# Substitutions in a minibinder against RNA 2',3'-cyclic phosphodiesterase

Target, RNA 2',3'-cyclic phosphodiesterase from Pseudomonadota: MPRLFIALPVPEEVAAELTALQSGVPDARWTAPENFHVTLCFAGEVDGGTMRDLEEELSDAAGPKFTVTLAGVEQFSSGKQPRALAALVQKSDALDRLQQKVSTIARHCGIEVERRKFRPHVTLARFRAGAETGHHIAQFMSSHAQFRAGPWVAEHFSLYSSRSGRNGSIYTEETAYHLTY

Starting design, a 66-residue minibinder: RRFEQTADELRDLLSVDGEFYFDLQAALREQGYSFAAFKRHLASAPDDEEFGEDPQDIAADYARSQ

Computed backbone of the complex, before any changes:
Amino acid sequence: MPRLFIALPVPEEVAAELTALQSGVPDARWTAPENFHVTLCFAGEVDGGTMRDLEEELSDAAGPKFTVTLAGVEQFSSGKQPRALAALVQKSDALDRLQQKVSTIARHCGIEVERRKFRPHVTLARFRAGAETGHHIAQFMSSHAQFRAGPWVAEHFSLYSSRSGRNGSIYTEETAYHLTY
Amino acid sequence: RRFEQTADELRDLLSVDGEFYFDLQAALREQGYSFAAFKRHLASAPDDEEFGEDPQDIAADYARSQ
């Protein structure tokens, strides 16, 4: 069964800025530059019929272009276990509206979508269970508290499929949806 | 070793960490349980109810509670 998510791509020049952050934390599994993205919605494992419906209906989420700015970094954790380091996306009404439209479409396709506050970000690193990186993560957070990248114009969002590879997740862009004026 | 978190922390994590989301879904499926049913259980849990930190432990604990 395909594993799906919907996301904005990160431009090459911003990906280079993000890559420049990716050091100083032992045991970090740093996100490959081609995998940088801003997730709008996690769809999860779906059957082929649901995937086809979602792929077709996502065109209805298309709307105006808008700017994206990265500002600051954050750690995500599962309890006390660090899970990820991320660059934060500065909030915007246009981004929030796109995310809401995408989530509504996913729900109409029968996907259970979380009803929590949207927290847009770009994942920089992941950690496996038992990684002892807390000191280095705190240092990373302090060193990059003032990180900024962009602004850039979001010109499309895409449906991605995900599968596990030997060296991390492999994402395939299934369909791109262009934003208009 | 099992690390603990609250239901509210787990709900937050599922909203921001797609790889954790996929890992938990897979772990529940390996145990024969619906992720949809688990999410309904989680949504109704008191905010301070304790959950495991690792997807495999969360799925195993859920399986035992069924």

The site spanned several target strands and nearby loops. It combined aromatic residues (Phe5, Phe42, Phe76, Tyr171), arginines (Arg3, Arg83, Arg116, Arg119, Arg126) and an acidic edge (Glu45, Glu112, Glu114). The binder met it mainly through its first and second helices.

All structures and changes in binding described here were computed, and none was measured. Each step was compared with the reference, the best design up to that point.

## Step 1: Asp54Met

Binder Asp54, in a loop, only grazed target Ala129. With methionine there, computed binding went down, and the starting design remained the reference. Met54 did pack against Ala129, so the contacts alone did not explain the loss.

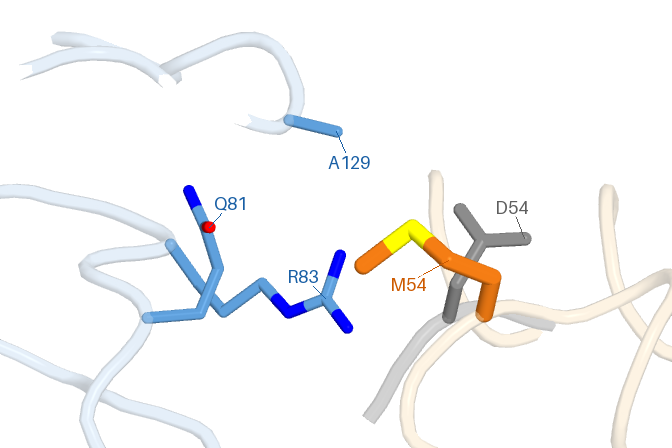
Asp54Met near target Gln81, Arg83 and Ala129, with the old side chain gray, the new one orange and target residues blue. Throughout, dashed lines are the polar contacts of just the one model drawn; the text counts only contacts that most of the models share.

## Step 2: Phe22Ile

Binder Phe22, on the second helix, rested against target Arg3 and Gly44. The isoleucine variant underperformed in silico and was dropped. Ile22 could not be placed with confidence, but a shorter, branched side chain may fit this surface less well than a flat ring.

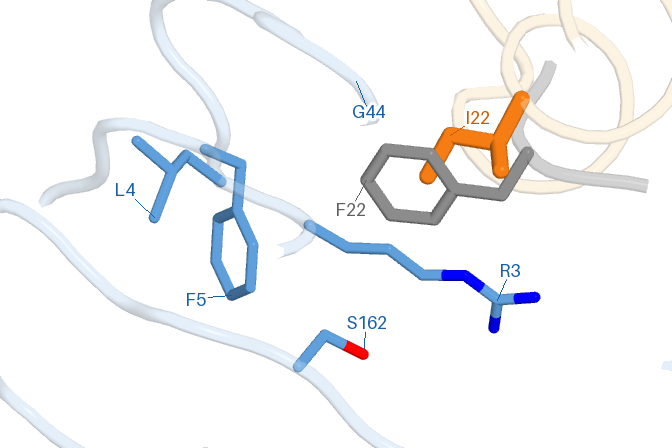
Phe22Ile beside target Arg3, Phe5 and Gly44.

## Step 3: Leu13Phe

On the binder's first helix, Leu13 lay against target Ser77, Ser78 and Arg83. Phenylalanine brought a large predicted gain and became part of the reference. Phe13 kept the Arg83 contact and reached target Phe76, suggesting that an aromatic ring better filled the space between them. The gain came even though binder Asp17 and Asp23 lost their salt bridges to Arg83.

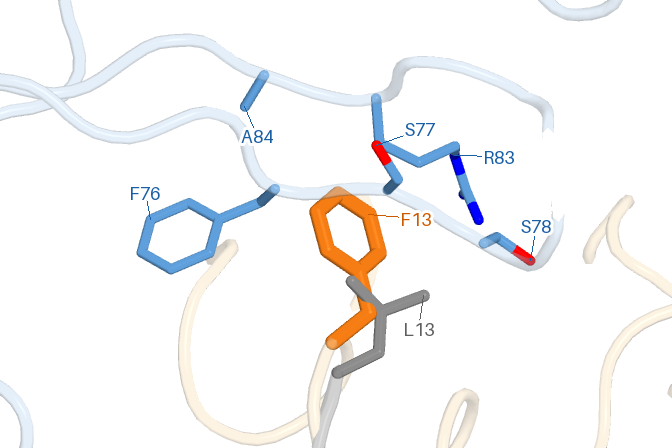
Leu13Phe among target Phe76, Ser78 and Arg83.

## Step 4: Val16Gln

Binder Val16, at the end of the first helix, packed against target Phe76 and His121 and hydrogen-bonded to His121 through its backbone. Computed binding fell sharply with glutamine, so valine stayed. Gln16 kept the backbone bond but lay against target Arg119 instead, and binder Asp12 lost its salt bridge to target Arg116. The longer, polar side chain probably could not replace valine's compact hydrophobic packing.

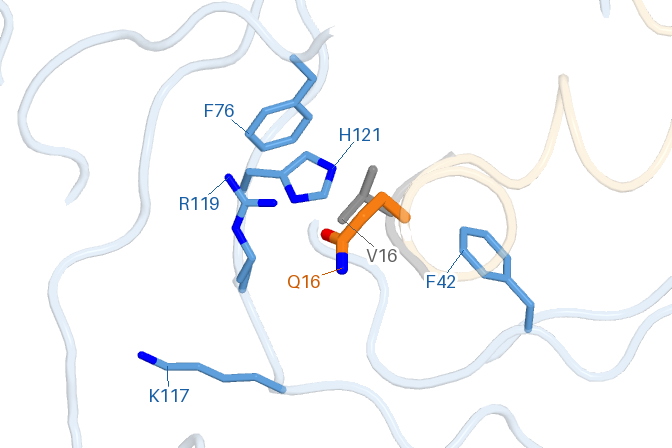
Val16Gln near target Phe76, Arg119 and His121.

## Step 5: Phe22Ala

In the current reference, binder Phe22 covered target Arg3, Leu4, Phe5, Gly44 and Ser162. The alanine variant was predicted to bind far worse and was discarded. Ala22 reached only Arg3, presumably leaving most of this patch unfilled.

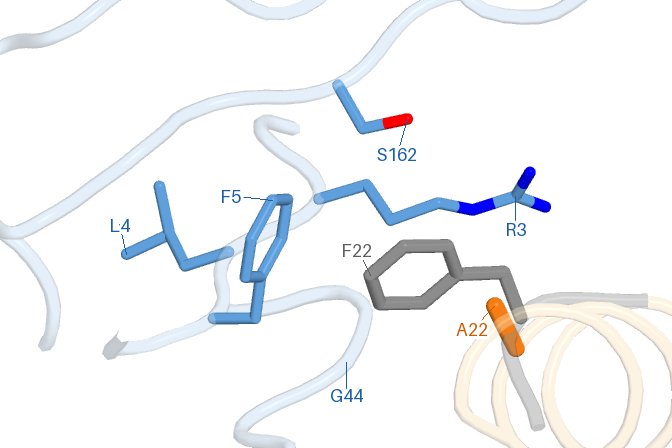
Phe22Ala facing target Arg3, Leu4, Phe5, Gly44 and Ser162.

## Step 6: Tyr21Asp

Binder Tyr21, on the second helix, lay across target Phe42 and Gly44. Aspartate caused a large predicted loss and was not kept. Asp21 still touched Phe42 but missed Gly44, and first-helix contacts with target Arg116 and His121 were lost. A small, charged group was probably a poor cover for an aromatic surface, especially near the target's glutamates.

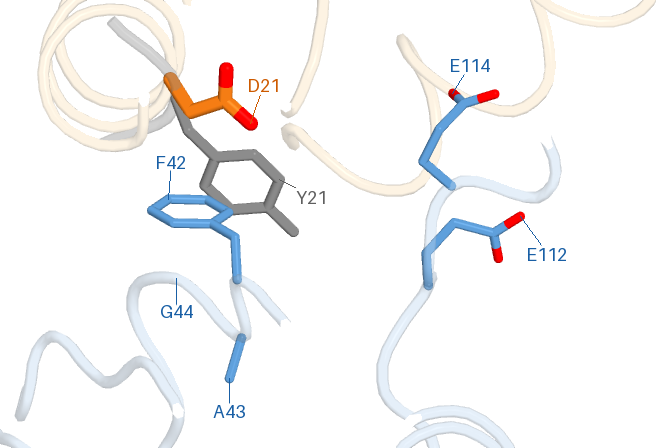
Tyr21Asp near target Phe42, Gly44, Glu112 and Glu114.

## Step 7: Asp12Pro

From the first helix, binder Asp12 formed salt bridges with target Arg116 and Arg119. With proline, computed binding dropped steeply, and the reference stood. The position of Pro12 was uncertain. Proline lacks both the charge and the backbone amide hydrogen, so lost ion pairs, a disturbed helix or both could have been responsible.

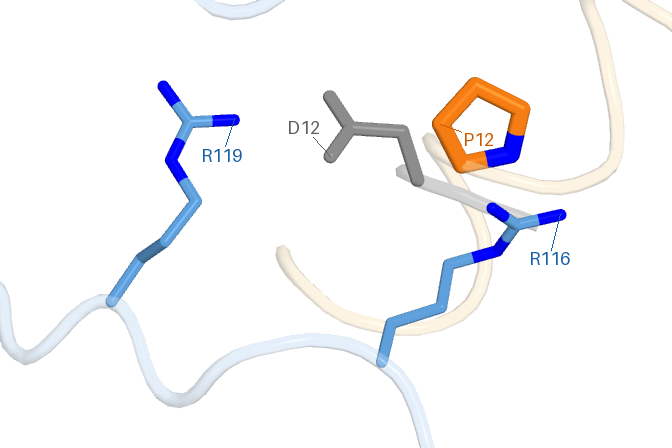
Asp12Pro beside target Arg116 and Arg119.

## Step 8: Leu14Met

Binder Leu14, also on the first helix, made only glancing contact with target Phe42 and Glu114. Methionine gave a predicted loss, and leucine was retained. Met14 merely brushed Phe42, while binder Tyr21 lost contact with target Gly44. The effect may have been indirect, through the binder's own packing.

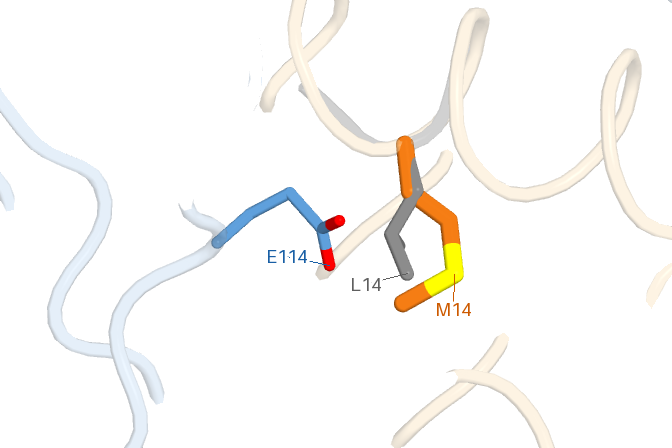
Leu14Met near target Glu114.

## Step 9: Glu53Gln

Binder Glu53, in a loop, sat against target Ser78 and Gln81. The glutamine variant outperformed the reference in silico and replaced it. Gln53 kept only the Gln81 packing, while new hydrogen bonds joined binder Gln5 to target Arg83 and binder Ser15 to target Arg119. These distant shifts may have helped, but the local contacts offered no clear reason to prefer a neutral amide.

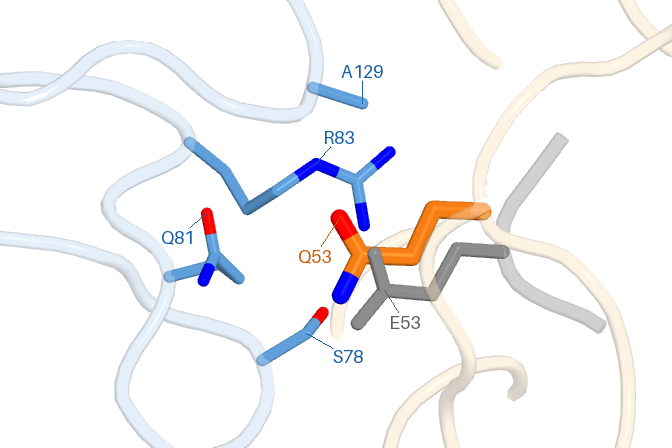
Glu53Gln near target Ser78, Gln81 and Arg83.

## Step 10: Gly18Leu

At the start of the binder's second helix, Gly18 scarcely reached target Phe42. Computed binding went up with leucine, which was carried forward. Leu18 packed against target Phe5 and Phe42, and binder Asp23 gained a salt bridge to target Arg126. Leucine likely filled a hydrophobic gap, and may also have steadied the helix.

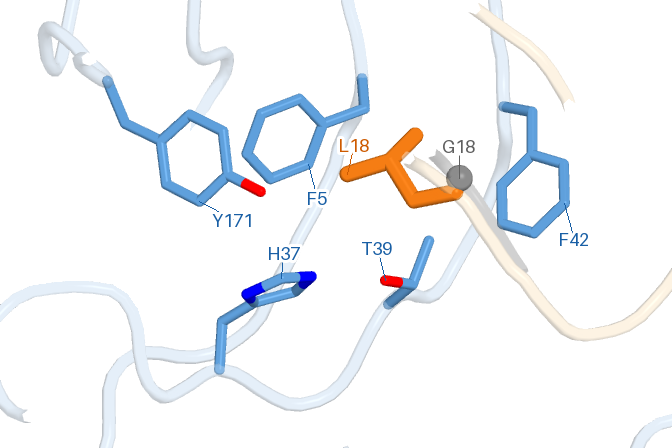
Gly18Leu among target Phe5, His37, Phe42 and Tyr171.

## Step 11: Leu18Tyr

The newly placed binder Leu18 rested on target Phe5 and Phe42. Tyrosine was predicted to bind much worse, so leucine stayed. Tyr18 touched target His37, Phe42, Arg126 and Tyr171 and hydrogen-bonded to Tyr171, but it left Phe5, and binder Asp23 lost its bridge to Arg126. Despite its wider reach, the ring was probably too long or too polar for the space leucine occupied.

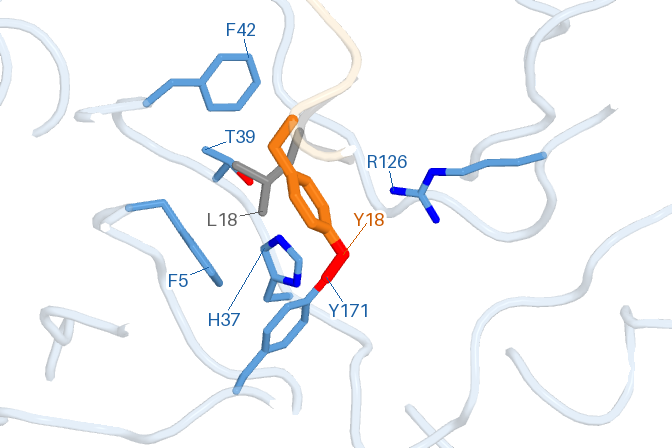
Leu18Tyr among target Phe5, His37, Phe42, Arg126 and Tyr171.

## Step 12: Phe22Asp

Binder Phe22 now packed against target Arg3, Phe5, Gly44 and Ser162. Aspartate underperformed by a wide margin in silico and was set aside. Asp22 exchanged that packing for a hydrogen bond to Ser162, with no salt bridge to Arg3. Binder Glu19 also lost its bonds to target Ser169 and Tyr171, and binder Phe13 left target Phe76. As with isoleucine and alanine, the missing broad ring was the likely cause.

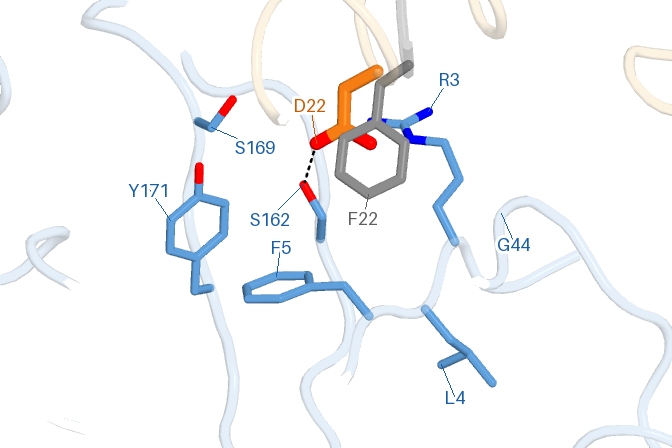
Phe22Asp near target Arg3, Phe5, Gly44 and Ser162.

## Step 13: Gln25His

Binder Gln25, further along the second helix, touched target Gly44 and Glu45 and hydrogen-bonded to the Glu45 backbone. Histidine lowered computed binding and was not adopted. His25 kept only the packing on Glu45, perhaps because its rigid ring could not reproduce the flexible amide's bonding geometry.

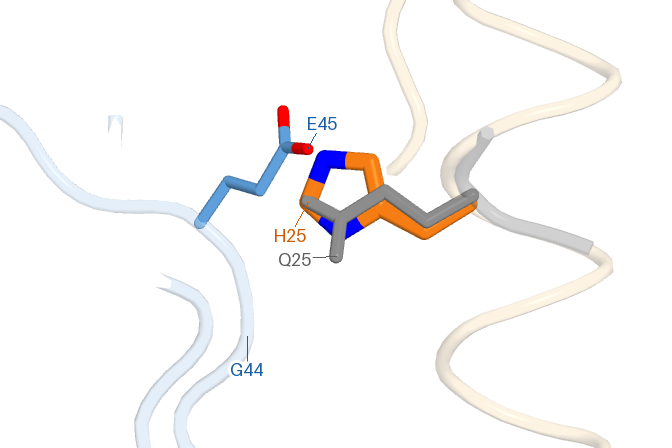
Gln25His beside target Gly44 and Glu45.

## Step 14: Glu19Asp

Binder Glu19, on the second helix, lay against target Arg126 and hydrogen-bonded to Ser169 and Tyr171. Shortening it to aspartate produced a predicted loss, leaving the reference unchanged. Asp19 kept those contacts and added a salt bridge to Arg126, but binder Asp23 lost its own bridge to that arginine, and binder Asp8 lost one to target Arg116. The new ion pair may have come at the expense of existing ones.

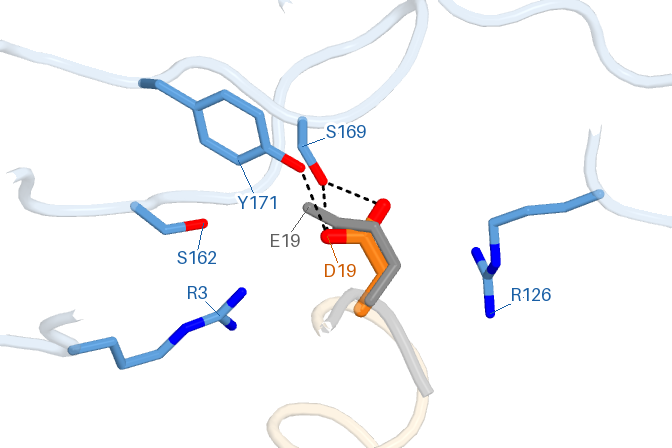
Glu19Asp near target Arg126, Ser169 and Tyr171.

## Step 15: Asp23Glu

Binder Asp23, on the same helix, formed a salt bridge with target Arg126. Computed binding was essentially unchanged with glutamate, and aspartate was kept. Glu23 made the same bridge, suggesting that the flexible arginine could accommodate either length.

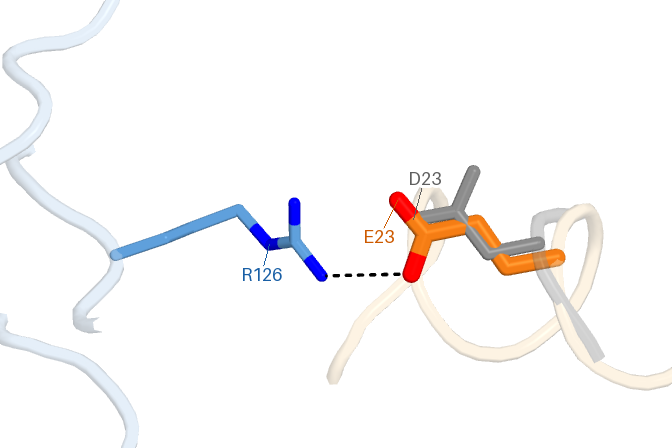
Asp23Glu beside target Arg126.

## The resulting design

The best design carried Leu13Phe, Gly18Leu and Glu53Gln. It was predicted to bind far better than the starting design, with a confidently modelled interface.

Its sequence: RRFEQTADELRDFLSVDLEFYFDLQAALREQGYSFAAFKRHLASAPDDEEFGQDPQDIAADYARSQ

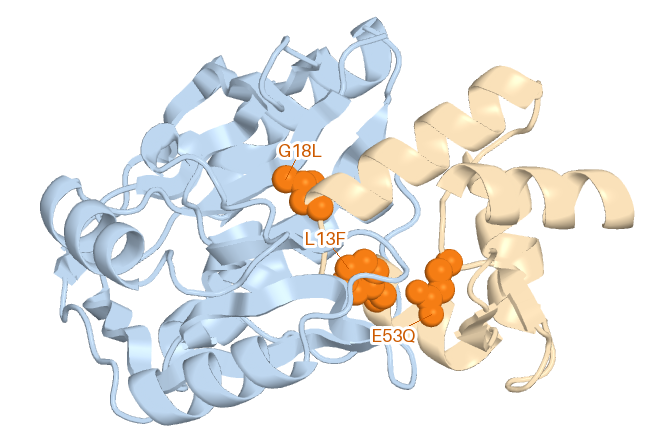
The whole final complex, with the target pale blue, the binder pale orange and side chains that differ from the start as orange spheres.

## What the target wants from a binder

The predictions favored well-fitted hydrophobic side chains on the target's aromatic patches. Binder Phe13 and compact Val16 covered target Phe76. Binder Leu18, Tyr21 and Phe22 covered the surface around target Phe5, Phe42 and Gly44, with an aliphatic side chain preferred at 18 and aromatic rings at 21 and 22.

Around this core, the models favored polar partners: binder Asp12 facing target Arg116 and Arg119, Glu19 reaching target Ser169 and Tyr171, either acid at 23 for target Arg126, and Gln25 for the target Glu45 backbone. Glutamine was preferred at binder position 53, for unclear reasons. Binder Arg29, Lys39 and Arg40 paired with the target's acidic edge but were never varied.

The predictions argued against small or charged replacements for the rings at 21 and 22, glutamine at 16, tyrosine at 18, proline at 12 and methionine at the peripheral positions 14 and 54. A new hydrogen bond or salt bridge did not improve computed binding when it came with the loss of core packing or established ion pairs.